# Editing a minibinder against ATP synthase subunit delta

The target is ATP synthase subunit delta from Dellaglioa.

Target sequence: MKLDKATVANRYGEAIFEIAEEQGNIVAFSEELEELRQVFLANPQLSDVLVGAQLNLIEKQGLIKVLLKDASPIIANVIQMVFDYGRMGDMVGIIEEFERLCDVKEKVVHATVTTAIKLDDDQLEKLSAKFAERIGANKIVFNNIIDEKIIGGVVIEANNQIFDGSISSKINKVKRLLANQ

Starting binder sequence: MTEEQIARLAEEAREAFGERFGEEPSSEVMRLYLRVMVQFSRLRRGGDPTEEELREQVREFLEELER

The predicted pose of the binder on its target:
């Protein structure tokens, strides 16, 4: 039976997070797991060759030993377990679920802010503080995207929700009202 | 670190592998091993390894395989 990727990510990510909480090692686990995530993202074929038939077992074991080098004992066990169960294709999703659980525990929200011009660090910090207060978060981490079409104001996307304070949205609303008469 | 440097060092590593074990991974597999080693160096040390640092990592890898 083949579990879907979201289910695997949820179960494995939660298990790793529970171990990290019990050990008091969330920061250390997060740092190691983020490094591993970046390796898989930079080498997109890595998961496929570890799961598939392109490499023989000795070649796969060599690649696993490269991944295990300097890993802490618990993270090494996680890597080995994911490999042994043929779930290396899910490693990125597992790590991302772990990171999501870390953010939830610390009330950190990652958001995209779209503006007509690029915000400097001071402007982003001030917006972060105001938006964090509005939504009950401890911290907002913004990725600023520039879209001159919004004219002014801000559009914030966080937690699959959109908070559209743009001038272009207000103008479009007025245009629709006028067109309907 | 360039792909040309990685390819050259991978061929050195394949030769060393063959001398120790009598067979070696393909060029593509050895280059993948080295790319992963380089990525960890970038993440942990803030930059690419030198060629000598990567050769040392390869030596350690081969010793680990002999166990």
């Amino acid at each position: 039976m083949k579990l879907d990727k979201a289910t695997v990510a949820n179960r494995y990510g939660e298990a790793i997070f529970e171990i990290a909480e019990e050990q008091g090692n969330i920061v250390a686990f997060s740092e190691e797991l983020e490094e591993l995530r970046q390796v898989f993202l930079a080498n997109p074929q890595l998961s496929d060759v570890l799961v598939g038939a392109q490499l023989n077992l000795i070649e796969k074991q060599g690649l696993i030993k490269v991944l295990l080098k300097d890993a802490s004992p618990i993270i090494a066990n996680v890597i080995q377990m994911v490999f042994d169960y043929g779930r290396m294709g899910d490693m990125v999703g597992i790590i991302e679920e772990f990171e999501r659980l870390c953010d939830v525990k610390e009330k950190v929200v990652h958001a995209t802010v779209t503006t007509a011009i690029k915000l400097d660090d001071d402007q982003l910090e001030k917006l972060s503080a105001k938006f964090a207060e509005r939504i009950g978060a401890n911290k907002i981490v913004f990725n600023n995207i520039i879209d001159e079409k919004i004219i002014g104001g801000v559009v914030i996307e966080a937690n699959n929700q959109i908070f559209d304070g743009s001038i272009s949205s207000k103008i479009n609303k007025v245009k629709r009202l006028l067109a309907n008469q | 670190m360039t792909e040309e440097q990685i390819a050259r060092l991978a061929e050195e590593a394949r030769e060393a592998f063959g001398e120790r074990f009598g067979e070696e991974p393909s060029s593509e597999v050895m280059r993948l091993y080295l790319r992963v080693m380089v990525q960890f160096s970038r993440l942990r040390r803030g930059g690419d390894p030198t060629e000598e640092e990567l050769r040392e990592q390869v030596r350690e890898f081969l010793e680990e395989l002999e166990r």

All structures and binding effects described here are computed, not observed in experiments.

## The binder's tail and second helix

Is binding gained or reduced with R67E, at the binder's C-terminus?

Prediction: Neither; it's about the same. Neither arginine nor glutamate keeps a steady contact with the target, which probably explains why reversing the charge matters so little. The starting design remains the baseline.

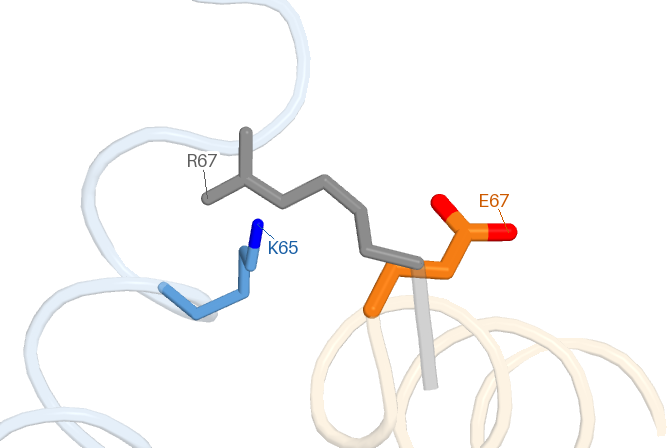
R67E is shown near target Lys65, with the old side chain gray, the new one orange and target residues blue, as in all the close-ups. Throughout, dashed lines are the polar contacts of just the one model drawn; some don't hold up in repeat predictions, and the text doesn't count them.

Can you explain what F40M, in helix 2, does to binding?

Prediction: It impairs binding. Binder Phe40 rests against target Val39 and Leu67, whereas the methionine design has no reliable placement on the target. A flexible chain may fill this hydrophobic site less well than a broad, rigid ring. Phe40 stays.

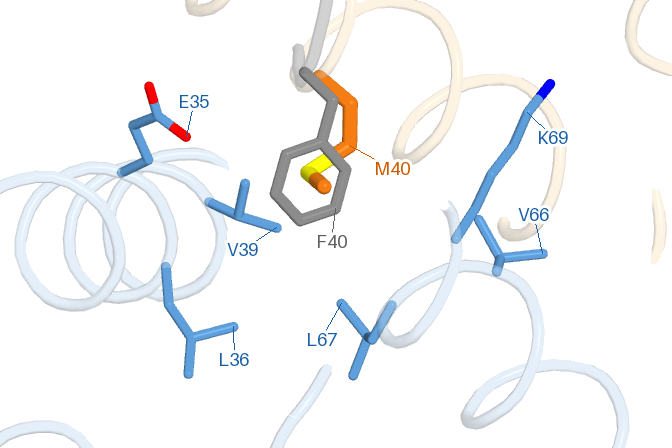
F40M is shown with target Glu35, Val39, Val66 and Leu67.

Would Q39T, also in helix 2, help or hurt the interaction with the target?

Prediction: Help. Binder Gln39 touches target Val39 and Ala42. Threonine keeps the Val39 contact and adds a hydrogen bond to target Asn43, although binder Val36 loses touch with Val39. Offering both a methyl and a hydroxyl, threonine seems suited to this partly polar spot. Q39T joins the baseline.

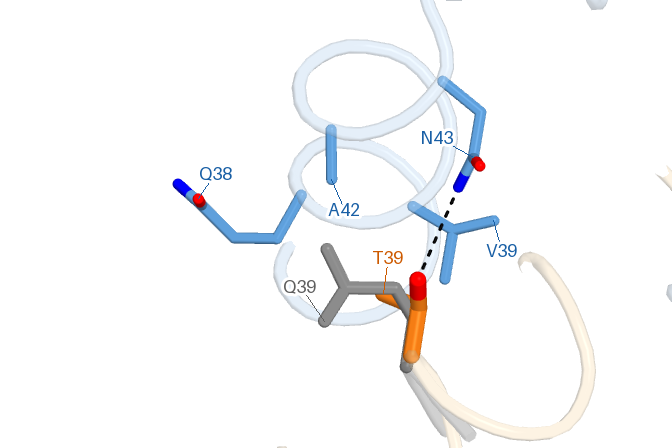
Q39T is shown with target Val39, Ala42 and Asn43.

What do E23D, R35K, R44Y and L65I together do to the binder's affinity?

Prediction: They lower it sharply, and the complex becomes uncertain. In the baseline, binder Glu23 and Arg35 only graze the target, Leu65 lies against target Lys65, and Arg44 forms salt bridges with target Glu35 and Asp70. Tyrosine cannot supply that positive charge, making R44Y a plausible cause, but the edits are not tested separately. None is kept.

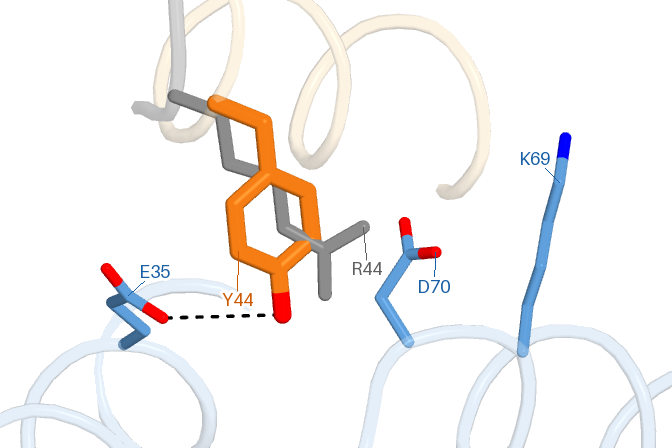
R44Y is shown with target Glu35, Lys69 and Asp70.

Is binding gained or reduced with V36K, midway along helix 2?

Prediction: Greatly reduced. Binder Val36 nestles against target Leu46 and Val66, and with lysine no dependable pose emerges. A long, charged side chain is probably hard to accommodate between these hydrophobic residues. Val36 stays.

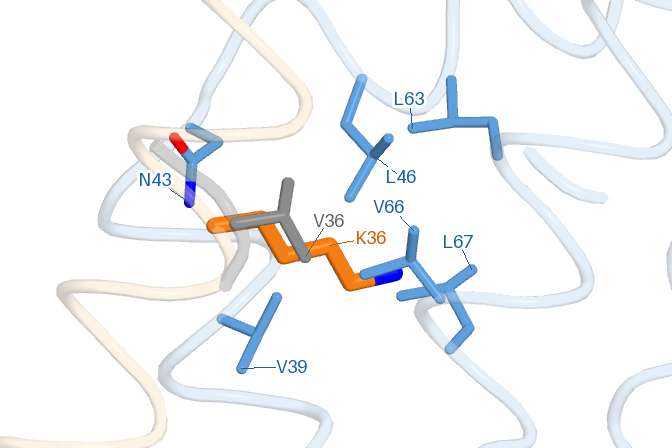
V36K, laid onto the earlier design's pose, is shown with target Leu46, Leu63 and Val66.

How do V36Q, L43I, R44N and E60D together affect binding?

Prediction: They severely impair it, leaving the binder's placement in doubt. Binder position 36 again turns polar, and Leu43, which lies along target Glu35 and Gln38, changes shape. Asparagine removes the charge binder Arg44 uses for its salt bridges, while aspartate shortens the reach of binder Glu60 toward target Lys69. Any of these could contribute, and all are discarded.

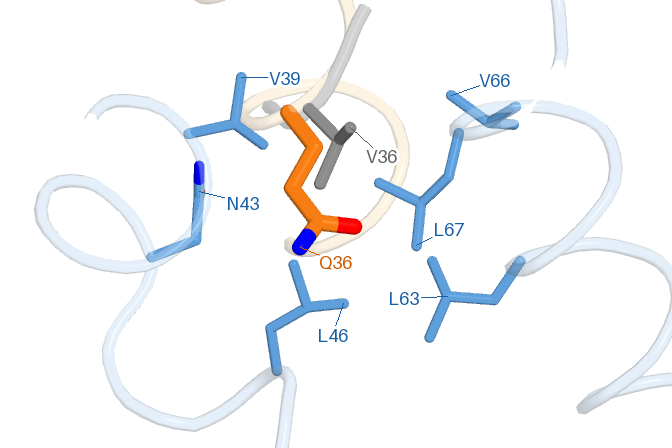
V36Q, laid onto the earlier design's pose, is shown with target Asn43, Leu46 and Val66.

## Binder position 33 and the loop after helix 2

Would Y33D, in helix 2, help or hurt the interaction?

Prediction: Help. Binder Tyr33 hydrogen-bonds to the backbone of target Glu59 and touches Gly62 and Leu63. Aspartate instead meets target Leu63 and Val66, while the backbone of binder Ser26 picks up a hydrogen bond to Glu59. A charge beside hydrophobic residues is not an obvious advantage, so the benefit may come from the binder settling differently. Y33D enters the baseline.

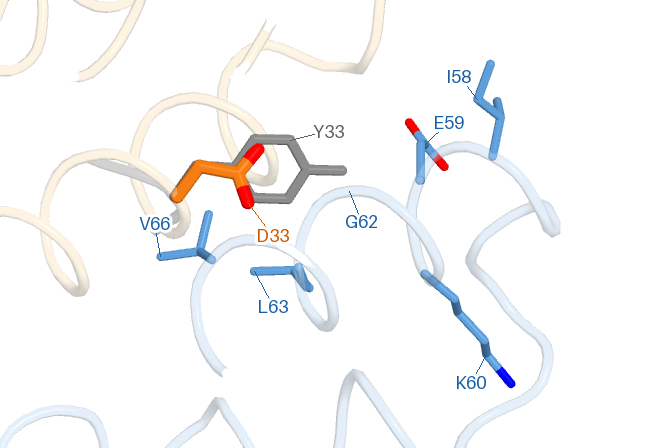
Y33D is shown with target Glu59, Gly62, Leu63 and Val66.

What does G47R, in the loop after helix 2, do to affinity?

Prediction: It raises it. Neither glycine nor arginine makes a lasting contact with the target here, so the contacts do not explain the gain. G47R is carried forward.

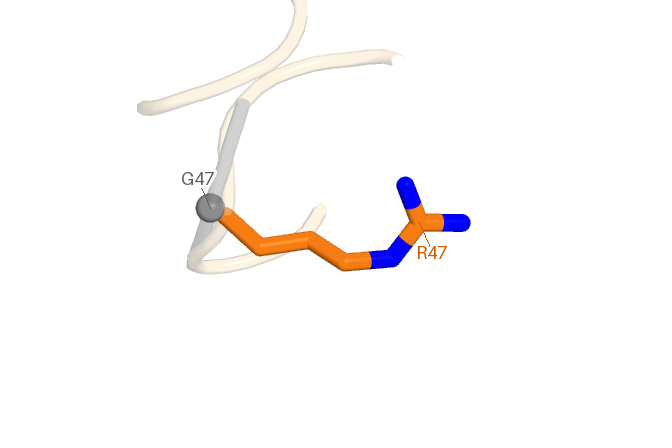
G47R is shown with no target residue close enough to draw.

Is binding gained or reduced with D33Y, which restores the original tyrosine?

Prediction: Reduced. Tyrosine recovers its hydrogen bond to the backbone of target Glu59, but binder Phe21 loses target Ile58, and binder Leu32 loses target Leu46 and Val49. In this setting, the ring appears to cost more in neighboring hydrophobic contacts than it returns. The baseline keeps Asp33.

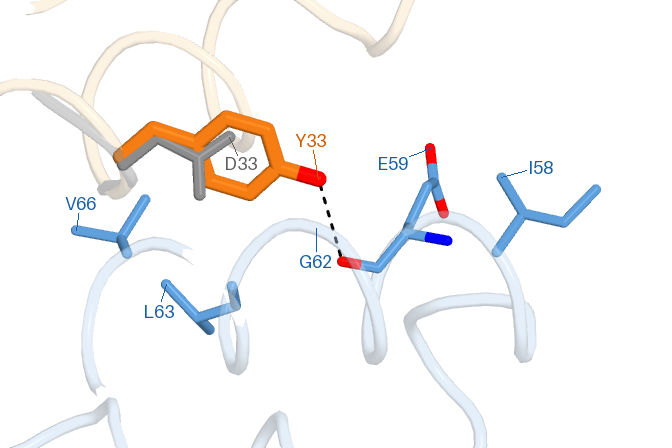
D33Y is shown with target Ile58, Glu59, Gly62 and Leu63.

## Helix 2 and the loop before it

Can you explain what L32F, in helix 2, does to binding?

Prediction: It impairs binding badly. Binder Leu32 fits among target Gln45, Leu46, Val49 and Leu63, while the phenylalanine design finds no convincing pose. Both side chains are hydrophobic, so the likely problem is the ring's size and shape. Leu32 stays.

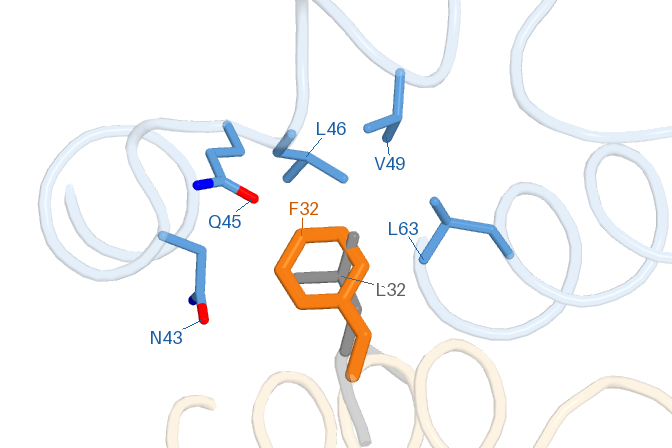
L32F is shown with target Gln45, Leu46, Val49 and Leu63.

Would E23P, P25Y, L43P and R44K together help or hurt?

Prediction: Hurt, by a wide margin. In the binder's loop, Pro23 makes no steady contact, though Tyr25 adds target Ile58 to the Glu59 contact that Pro25 had. In helix 2, Pro43 loses target Gln38, and Lys44 keeps the salt bridge to target Asp70 but not to Glu35. Proline may also distort the helix. The causes cannot be separated, and the baseline stands.

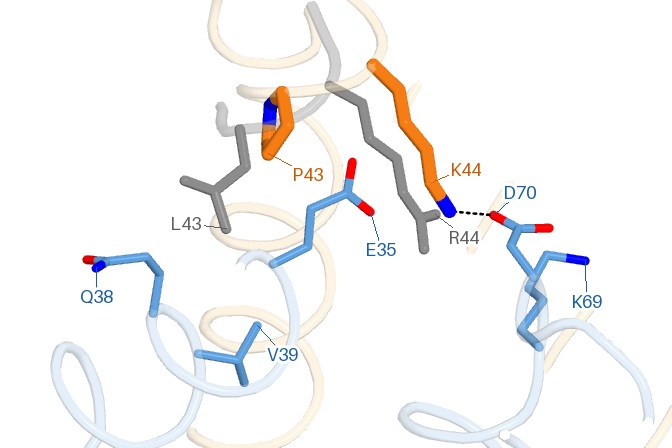
R44K and L43P are shown with target Glu35, Gln38 and Asp70.

What do V29Y, L32V, D33L and L43K, all in helix 2, do to affinity?

Prediction: They lower it greatly. Binder Tyr29 extends to target Gly62 and Leu63, and Leu33 keeps the same partners as aspartate. However, the smaller Val32 loses target Gln45 and Leu46, and Lys43 only brushes target Glu35 and Gln38. Binder Phe17 and Phe21 also part from target Ile58. These scattered losses may outweigh the added contacts, and the set is dropped.

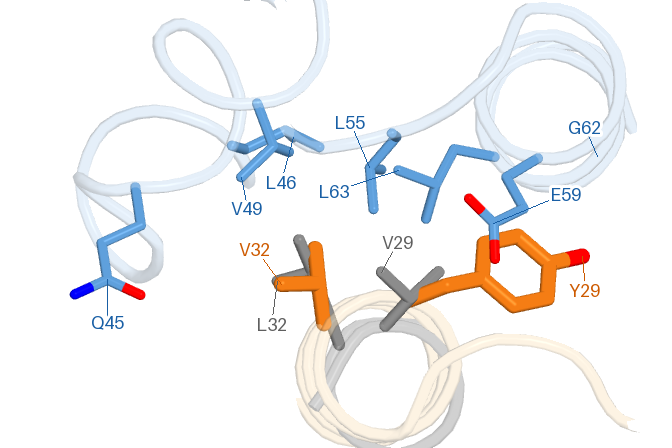
L32V and V29Y are shown with target Gln45, Leu46, Val49, Leu55, Glu59 and Leu63.

## Helix 3 and the region around target Glu59

Is binding gained or reduced with F61S, in helix 3?

Prediction: Reduced. Binder Phe61 covers target Gly62, Lys65 and Val66, whereas serine holds no steady contact, and binder Leu65 also loses Gly62. Glycine leaves room on the target's helix that a large nonpolar side chain can fill, and serine is probably too small. Phe61 remains.

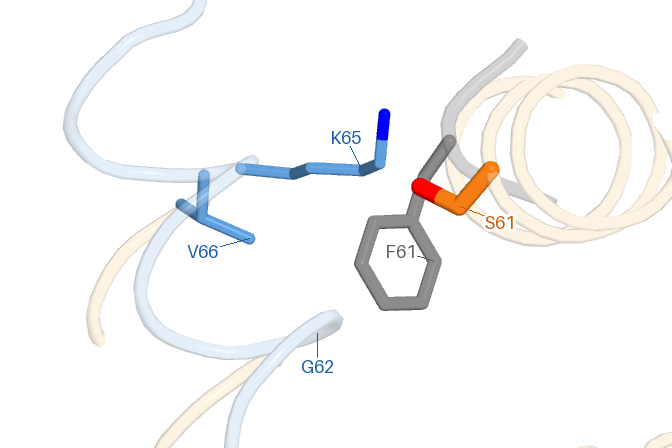
F61S is shown with target Gly62, Lys65 and Val66.

How does V29T, in helix 2, affect binding?

Prediction: It strongly impairs binding. Binder Val29 touches target Leu55 and Glu59. Threonine gains a hydrogen bond to Glu59 but loses Leu55, and binder Phe21 and Leu65 slip off target Ile58 and Gly62, respectively. The shapes are similar, so swapping a methyl for a hydroxyl seems to cost more than the new bond repays. Val29 stays.

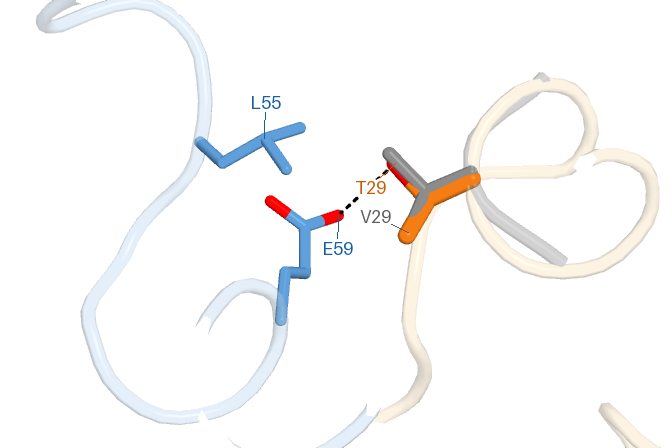
V29T is shown with target Leu55 and Glu59.

Would E23Y, D33Y, E52D and F61M together help or hurt?

Prediction: Help. Binder Glu23 scarcely reaches the target, but Tyr23 hydrogen-bonds to target Asn56 and Glu59. Tyr33 regains its bond to the Glu59 backbone, while binder Ser26 loses its bond to that residue. Binder Met61 keeps only target Gly62, binder Glu64 now meets target Lys65, and position 52 stays clear of the target.

D33Y alone is unfavorable, so the other edits apparently offset its cost or change its fit. Tyr23 is a plausible contributor, but no design isolates it. All four edits enter the baseline.

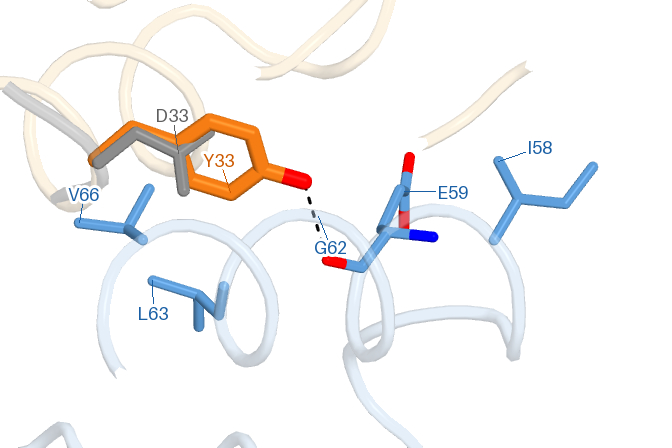
D33Y is shown with target Ile58, Glu59, Gly62 and Leu63.

What does P25K, in the loop before helix 2, do to affinity?

Prediction: It lowers it steeply. Binder Pro25 sits against target Glu59, but lysine makes no stable contact despite its complementary charge. Binder Tyr23 loses its hydrogen bonds, and Val29 shifts from target Leu55 to Glu59. Proline's rigidity may hold the loop in a shape that supports these neighbors. Pro25 stays.

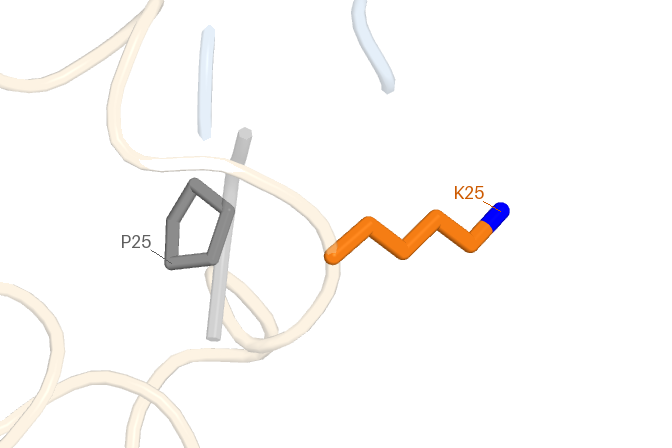
P25K is shown with the old binder laid onto the new pose and no target residue close enough to draw.

Is binding gained or reduced with T39A, L43F, D48F and L65V together?

Prediction: Greatly reduced. Binder Ala39 cannot hydrogen-bond to target Asn43, and the shorter Val65 keeps target Gln61 but loses Ile58 and Gly62. Binder Phe43 adds a contact with target Glu34, while Phe48, like the aspartate it replaces, has no steady partner. The losses at 39 and 65 are reasonable suspects, though neither is tested alone. The baseline is unchanged.

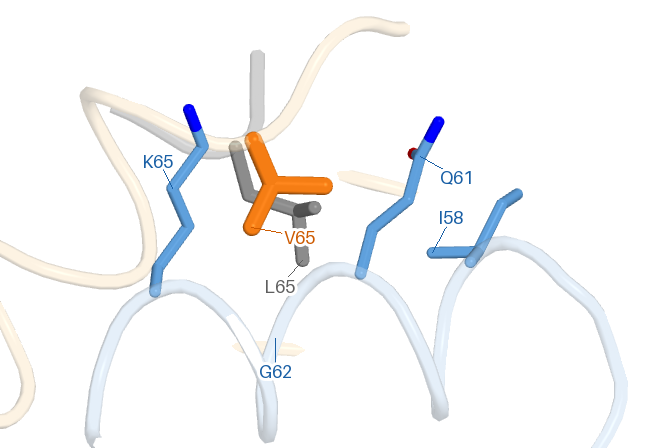
L65V is shown with target Ile58, Gln61, Gly62 and Lys65.

## What this target wants from a binder

The best design carries E23Y, Q39T, G47R, E52D and F61M, with position 33 back at tyrosine. It is predicted to bind far better than the start, and its interface is modelled with confidence.

Final binder sequence: MTEEQIARLAEEAREAFGERFGYEPSSEVMRLYLRVMVTFSRLRRGRDPTEDELREQVREMLEELER

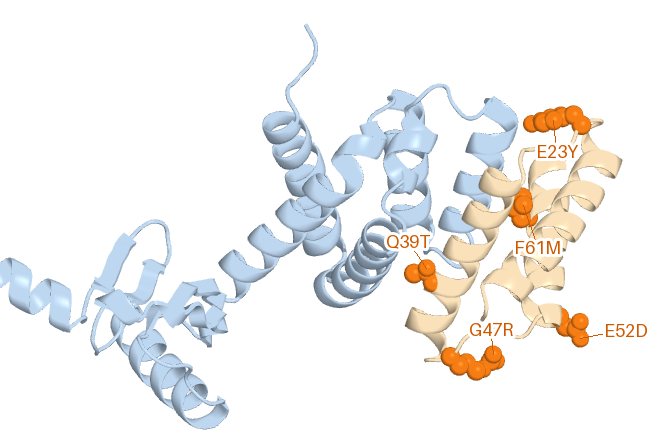
The whole final complex is shown with the target pale blue, the binder pale orange and the side chains that differ from the start as orange spheres.

The predictions favor a closely fitted hydrophobic face on binder helix 2: Val29 against target Leu55, Leu32 against Leu63, Val36 against Leu46 and Val66, and Phe40 against Val39 and Leu67. In helix 3, they favor a sizable nonpolar side chain at 61 over target Gly62, with Leu65 alongside.

Around that face, they favor well-placed polar groups. Binder Thr39 bonds to target Asn43, and Tyr23 bonds to target Asn56 and Glu59, apparently supported by Pro25. Binder Arg44 pairs with target Glu35 and Asp70, and binder Glu60 with target Lys69, although positions 23, 44 and 60 are only ever changed in groups. Position 33 depends on context: aspartate wins the direct comparisons, yet the best design has tyrosine. Arg47 is favored for reasons the contacts do not reveal.

The predictions argue against polar side chains at binder positions 29 and 36, a bulky ring at 32, methionine at 40, lysine at 25 and serine at 61. They do not favor an extra hydrogen bond when it comes at the expense of the surrounding hydrophobic fit.